# A minibinder against the ribosome maturation factor RimM

## The site

The chosen site on RimM from *Calditerrivibrio nitroreducens* mixes aromatic and aliphatic side chains with polar ones, across several strands, a short helix and nearby loops. The chemical problem is to cover the nonpolar surface closely while leaving the polar groups with partners or access to water. All structures and outcomes described here come from computational prediction, and none has been tested experimentally.

Target sequence: MRFFRIGFVKGTHGLDGEIKLAMNTENIEMMENLEYLLLGKNRNPLFSGKIEYIAPMNDLLLVKFENINDIDAAMKFKGYEVLVPENLLPAENSDEVYWFKIEGADVFDENGTKFGTLIDYIEGGSSDIFRIKGFDDKYYLISNNKSHVLKIDVDNHKIVIRQDGLVDEEI

Starting binder, 71 residues: SNITPRQMAIFPFINGLPPKKKLKLVEAVAKELPIKDAIKVLRLLAEQSDLPQEVIDKVKKRLKELEALNQ

Here is the predicted structure of the unmutated complex.
């Protein structure tokens, strides 16, 4: 049974057991009608928290779990992943690929040579931008368009890119 | 008892889902977890008194099938 990370516990808030979740806006809707949140490490579930309440806080979410009532108890979850089983994710169509399914994918060039790992994406104006960590320990950007990203293979957890689309990321 | 942290995480999460999602996850547990883990999660679900009848029927059916295979 495969689990995906949709967010993570950034830290605690206040003294009464609130935690701060970092979560992309699109993933917040998947929490609709959940009575419990699933938390774990390395995509492995370790805890279910019953939601007492959720509140927005800037670009984060505040969550209070039932029976987690002090900062010491809440602090134990710092760095935990918010997980969802694959089976609850929206049905895929041919034109739609969610970031959480391709995060960490192996990156291959047009010749089948492994280049690096897909580590992040940036929502762009006209297209999304992928951030790749190369085997040379350098970071690269590439626009997610059909000229540069030739294939996204969710089942094999890999993407195929054209090397001439890569841009060395400035720091 | 012999309930792992993973089983203790998964069971309450499934038990807290709406009926349609609960049914979907019951099928996933039966098909995708190791057989002994699946049996333990489904037994915990079968002990709940507040499940819709459709969910109870699915859990009992899958549990019976898995227990027969685990013999």
């Amino acid at each position: 049974m495969r689990f995906f990370r949709i967010g993570f516990v950034k830290g605690t808030h206040g003294l009464d057991g609130e935690i701060k979740l970092a979560m992309n806006t699109e993933n917040i809707e998947m929490m609709e009608n959940l009575e419990y949140l699933l938390l774990g490490k390395n995509r492995n579930p370790l805890f279910s928290g019953k939601i007492e309440y959720i509140a927005p806080m800037n670009d984060l979410l505040l969550v209070k779990f039932e029976n987690i009532n002090d900062i010491d108890a809440a602090m134990k979850f710092k760095g935990y992943e918010v997980l969802v089983p694959e089976n609850l994710l929206p049905a895929e169509n041919s034109d739609e690929v969610y970031w959480f399914k391709i995060e960490g994918a192996d990156v291959f060039d047009e010749n089948g040579t492994k280049f690096g790992t897909l580590i992040d994406y940036i929502e762009g104006g006209s297209s999304d931008i992928f951030r790749i960590k190369g085997f040379d320990d350098k970071y690269y950007l590439i626009s997610n368009n059909k000229s540069h990203v030739l294939k996204i293979d969710v089942d094999n957890h890999k993407i195929v890119i054209r090397q001439d689309g890569l841009v060395d990321e400035e720091i | 008892s012999n309930i792992t942290p993973r089983q203790m995480a998964i069971f309450p999460f499934i038990n807290g889902l709406p009926p349609k999602k609960k049914l979907k996850l019951v099928e996933a547990v039966a098909k995708e977890l190791p057989i002994k883990d699946a049996i333990k999660v489904l037994r915990l679900l079968a002990e709940q008194s507040d499940l819709p009848q459709e969910v109870i029927d699915k859990v009992k059916k899958r549990l019976k099938e898995l227990e027969a295979l685990n013999q």

In the starting model, the binder's first helix lies on the target's strands, with binder F13 against target L34, Y36, L38, P85 and L88. The second helix runs past target P85, N87 and L88 to reach M1. Each mutant is made from, and compared with, the best design so far, called the template. Mutations always refer to the binder.

## Helix 1 and the target's strands

The mutant R6L/A9W lowers predicted binding sharply. In the template, binder R6 only grazes target M1, F3, N44 and P45, whereas binder A9 sits against target P45, L46 and F47 and forms a backbone hydrogen bond to S48. The mutant cannot be placed reliably on the target. Tryptophan may be too large for the close approach that alanine allows, but the two mutations are not separated.

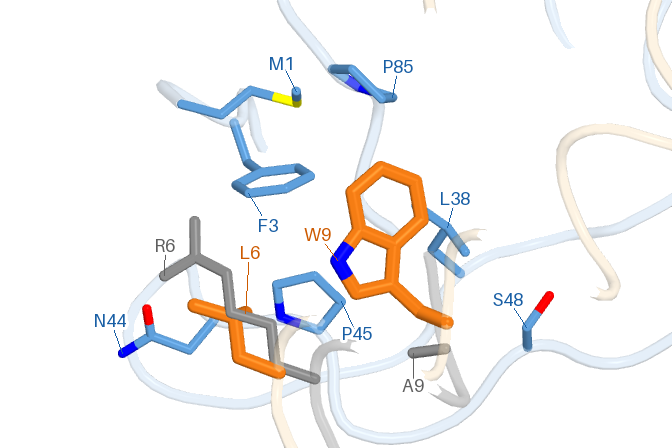
R6L/A9W near target F3, P45 and S48, with old side chains in gray, new ones in orange and target residues in blue. Throughout, dashed lines are the polar contacts of just the one model drawn; some don't hold up in repeat predictions, and the text doesn't count them.

For R6F, the predicted verdict is strongly favorable. The glancing contacts of arginine give way to phenylalanine packed against target F3 and P45. A flat, nonpolar ring plausibly covers these two rings better than a flexible, charged chain does. R6F becomes the template.

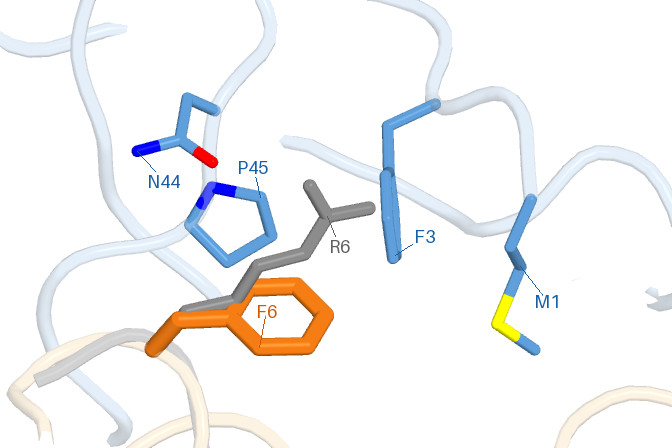
R6F beside target M1, F3, N44 and P45.

Consider next P5F/I10Y, which greatly hurts predicted binding. Binder P5 lies at the fringe of target P45 and L46, and binder I10 rests on target F3 and L38. The mutant yields no trustworthy complex. Tyrosine may crowd the space that isoleucine fills, or losing proline may alter the start of the helix; either could be responsible.

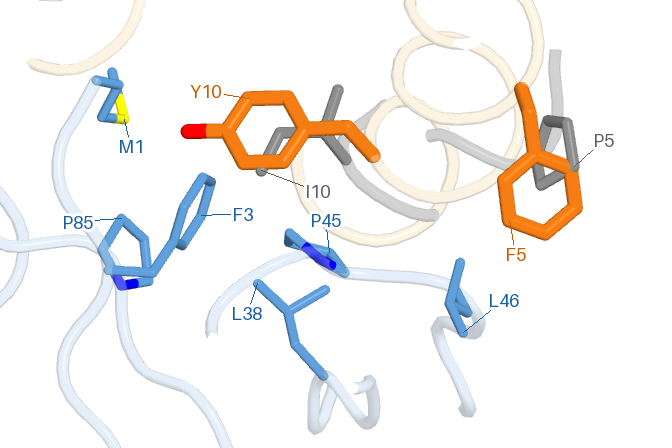
P5F/I10Y with target F3, L38, P45 and L46.

## Position 13 and the loop after helix 2

With L33M, modelled binding worsens greatly. Binder L33 contacts target M1 from the loop after helix 2, and with methionine no dependable binding mode emerges. The branched, less flexible leucine may hold this end of the interface better, although that contact hardly explains so large an effect.

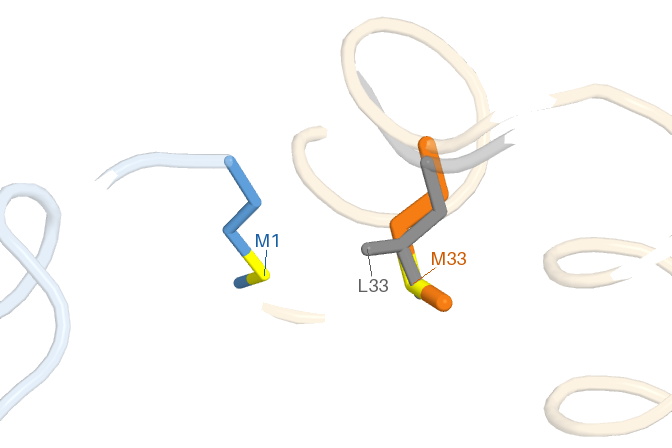
L33M near target M1, with the mutant laid onto the template's pose.

For F13Y, predicted binding is about steady. Tyrosine keeps phenylalanine's contacts with target Y36, L38, P85 and L88 and loses the one with L34. The shared six-membered ring appears to do the work, and the hydroxyl brings no evident benefit. The template keeps F13.

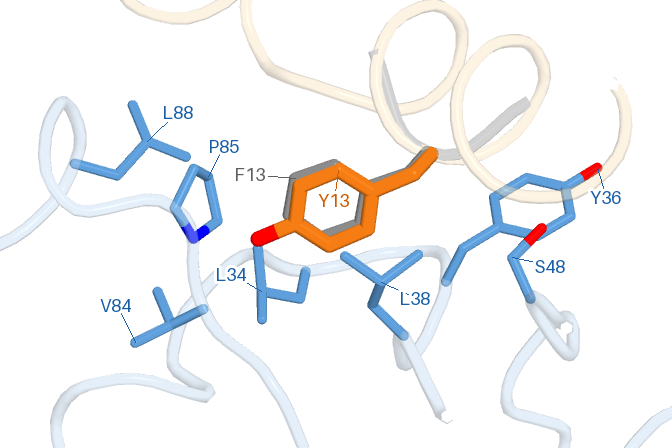
F13Y among target L34, Y36, L38, P85 and L88.

Predicted affinity for F13I/L33Q falls steeply. The ring lying in the target's nonpolar patch becomes a smaller, branched side chain, and the leucine against target M1 becomes polar. The placement of the binder is now uncertain. Both mutations could cost hydrophobic packing, so neither can be singled out.

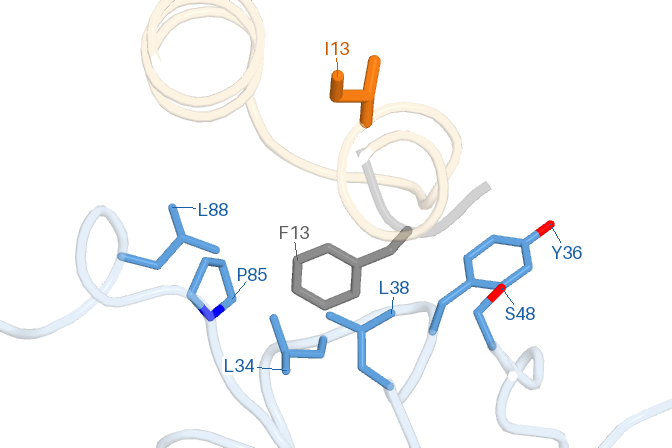
F13I near target Y36, L38, P85 and L88, with the mutant laid onto the template's pose.

## Across the faces of both helices

In F6R/K24E, computed binding goes far down. The first mutation removes the ring from target F3 and P45, and the second reverses the charge of a lysine lying against target N87. No convincing complex results. A loss is expected from restoring R6, so this pair says little about position 24 itself.

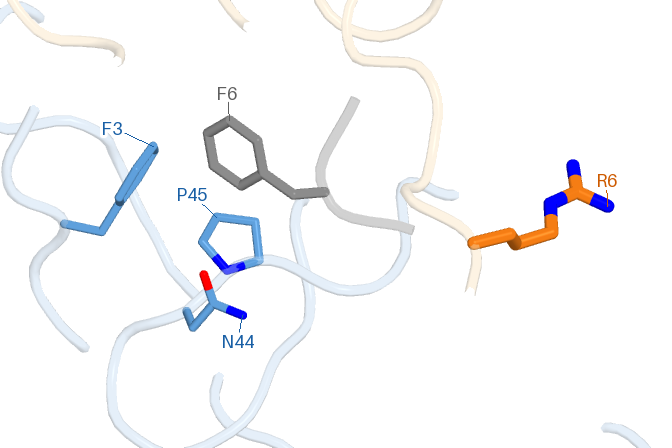
F6R near target F3, N44 and P45, with the mutant laid onto the template's pose.

The prediction for F13W/G16R is strongly unfavorable. Tryptophan enlarges the ring at position 13, while arginine replaces a glycine that just brushes target E35 and Y36. Although arginine could in principle pair with that glutamate, the mutant has no well-defined pose. Added bulk at either position may keep helix 1 from settling.

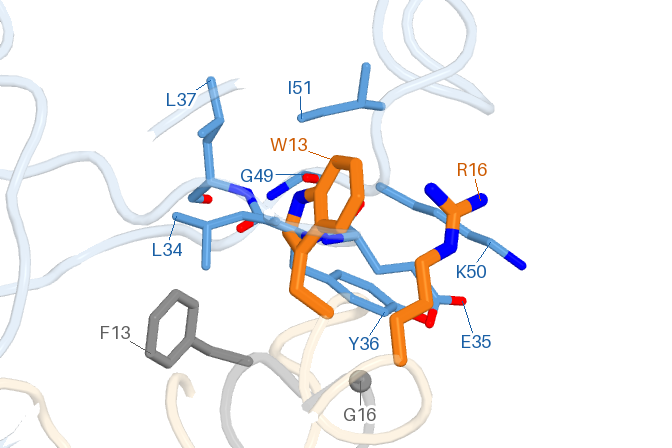
F13W/G16R near target L34, E35 and Y36, with the mutant laid onto the template's pose.

Turning to F13W/K24E, the pair does great harm to predicted binding. Here tryptophan is accommodated against target Y36, L38, P85 and L88, exchanging the L34 contact for one with L37. Binder E24 only skims target N87 and L88, where lysine rested on N87. Since the larger ring can fit, the loss cannot simply be ascribed to a clash at position 13.

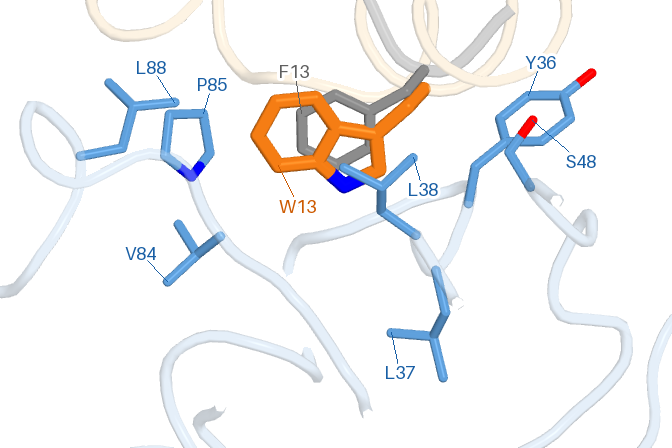
F13W among target Y36, L37, L38, P85 and L88.

With P5L/E32D, modelled binding worsens markedly. Position 5 stays peripheral, with leucine just reaching target L46. Binder E32 forms a backbone-to-backbone hydrogen bond with target M1 and another hydrogen bond to N87; aspartate loses both and retains only packing on M1. A side chain shorter by one carbon probably cannot bridge this site, though P5L may also contribute.

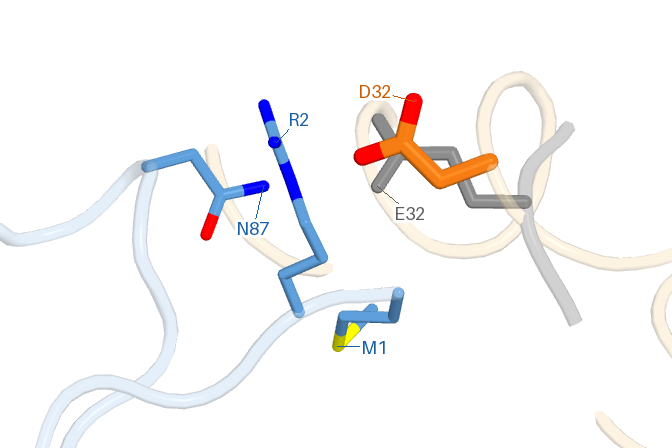
E32D with target M1, R2 and N87.

For F13V/L33K, predicted binding is much lower. Valine offers far less surface to the patch around target Y36 and L38, and lysine brings a charge to the contact with target M1. The binder finds no reliable position. As with F13I/L33Q, two nonpolar contacts are altered together and their effects cannot be separated.

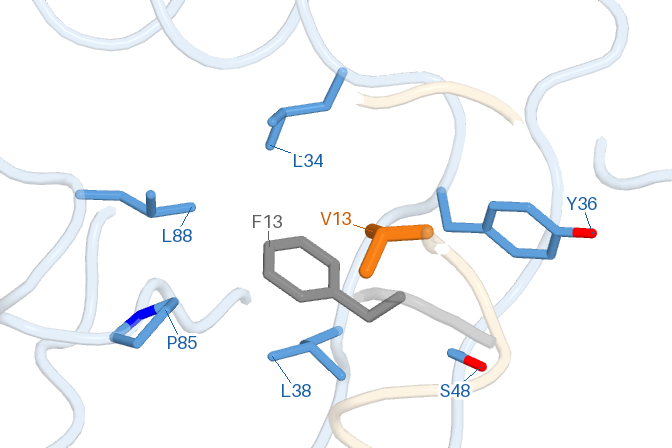
F13V near target Y36, L38, P85 and L88, with the mutant laid onto the template's pose.

## Helix 2 and its surroundings

Predicted affinity for K21L drops sharply. Binder K21 lies against target L88, so leucine might seem a natural partner, yet the mutant gives no credible complex. Lysine may suit this position because its long hydrocarbon stem can touch L88 while its charge stays in water. The contacts alone do not establish the cause.

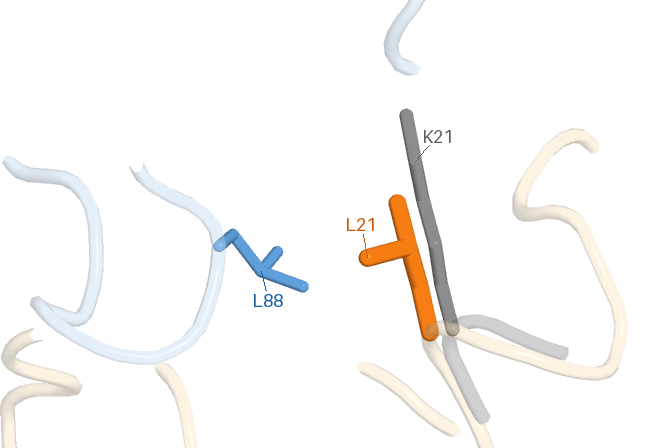
K21L near target L88, with the mutant laid onto the template's pose.

With K24E alone, computed binding again goes far down. Glutamate makes no persistent contact with the target, the binder shifts, and binder A28 also loses its contact with target N87. Lysine can donate hydrogen bonds and glutamate cannot, which may matter beside N87; the acidic residues nearby in the target sequence may also disfavor a negative charge. This mutation could by itself account for the loss in F13W/K24E, leaving the effect of tryptophan unresolved.

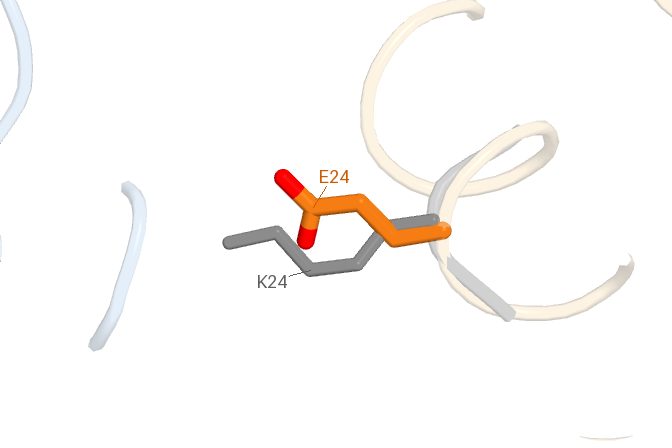
K24E, with the template binder laid onto the new pose and no target residue close enough to be drawn.

The verdict predicted for L33M/E47K is unfavorable, though less severely than for L33M alone. Methionine here retains the contact with target M1, and position 47, in the binder's third helix, has no steady target contact as either residue. The contacts explain neither the loss nor its smaller size, but both mutants carrying M33 fare worse than the template.

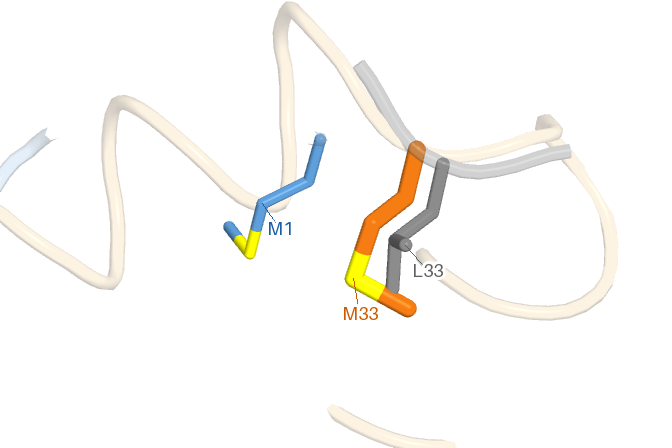
L33M beside target M1.

Consider P12L/L25M, which helps predicted binding. Binder L12 rests on target Y36, as proline did. Binder M25 keeps leucine's contacts with target M1, P85 and L88 and adds N87, while binder A9 loses its packing on target L46 and its backbone hydrogen bond to S48. Methionine's reach may improve the fit, and replacing proline may regularize helix 1, but the gain belongs to the pair. Both mutations enter the template.

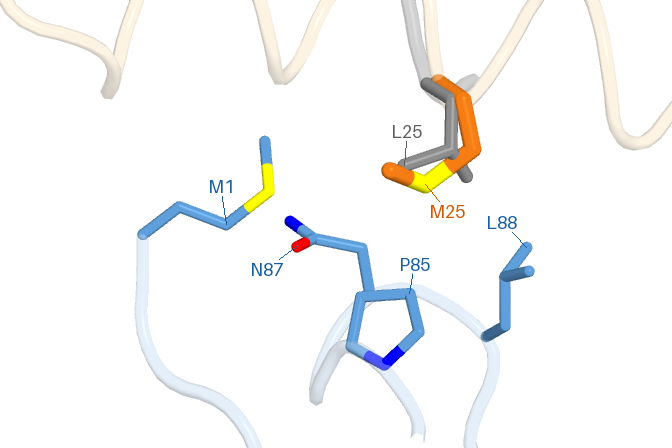
L25M among target M1, P85, N87 and L88.

## The resulting design

The best design overall is R6F/P12L/L25M. It has a confidently modelled interface and is predicted to bind far better than the starting binder.

Final sequence: SNITPFQMAIFLFINGLPPKKKLKMVEAVAKELPIKDAIKVLRLLAEQSDLPQEVIDKVKKRLKELEALNQ

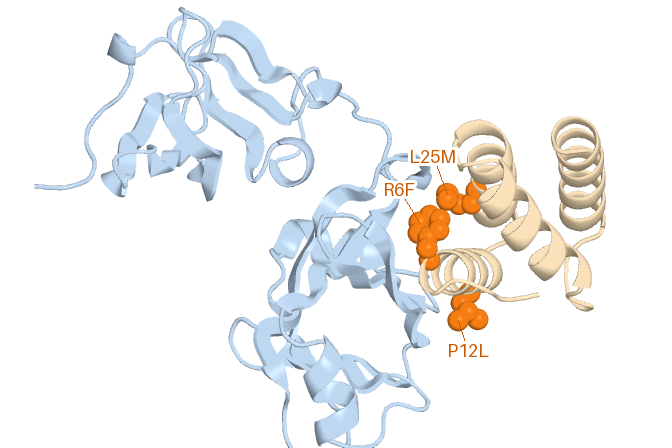
The final complex, with the target in pale blue, the binder in pale orange and side chains that differ from the start as orange spheres.

## What the target asks of a binder

On helix 1, the predictions favor phenylalanine at position 6, against target F3 and P45, and phenylalanine or tyrosine at position 13, against target Y36, L38, P85 and L88. Binder A9 and I10 complete this face. Enlarging either, or shrinking residue 13, accompanies large predicted losses, although always alongside another mutation. Binder L12 on target Y36 and M25 on target M1, P85, N87 and L88 are favored as a pair.

Along helix 2, the predictions favor long, charged side chains: K21 against target L88, K24 hydrogen-bonded to the backbone of target N87 in the final model and, less certainly, E32 bridging target M1 and N87. Leucine is preferred at position 33, against target M1. The clearest things to avoid are arginine at 6, leucine at 21, glutamate at 24 and methionine at 33. Overall, the models favor closely fitted rings on the target's nonpolar surface, with polar groups retained around its edge.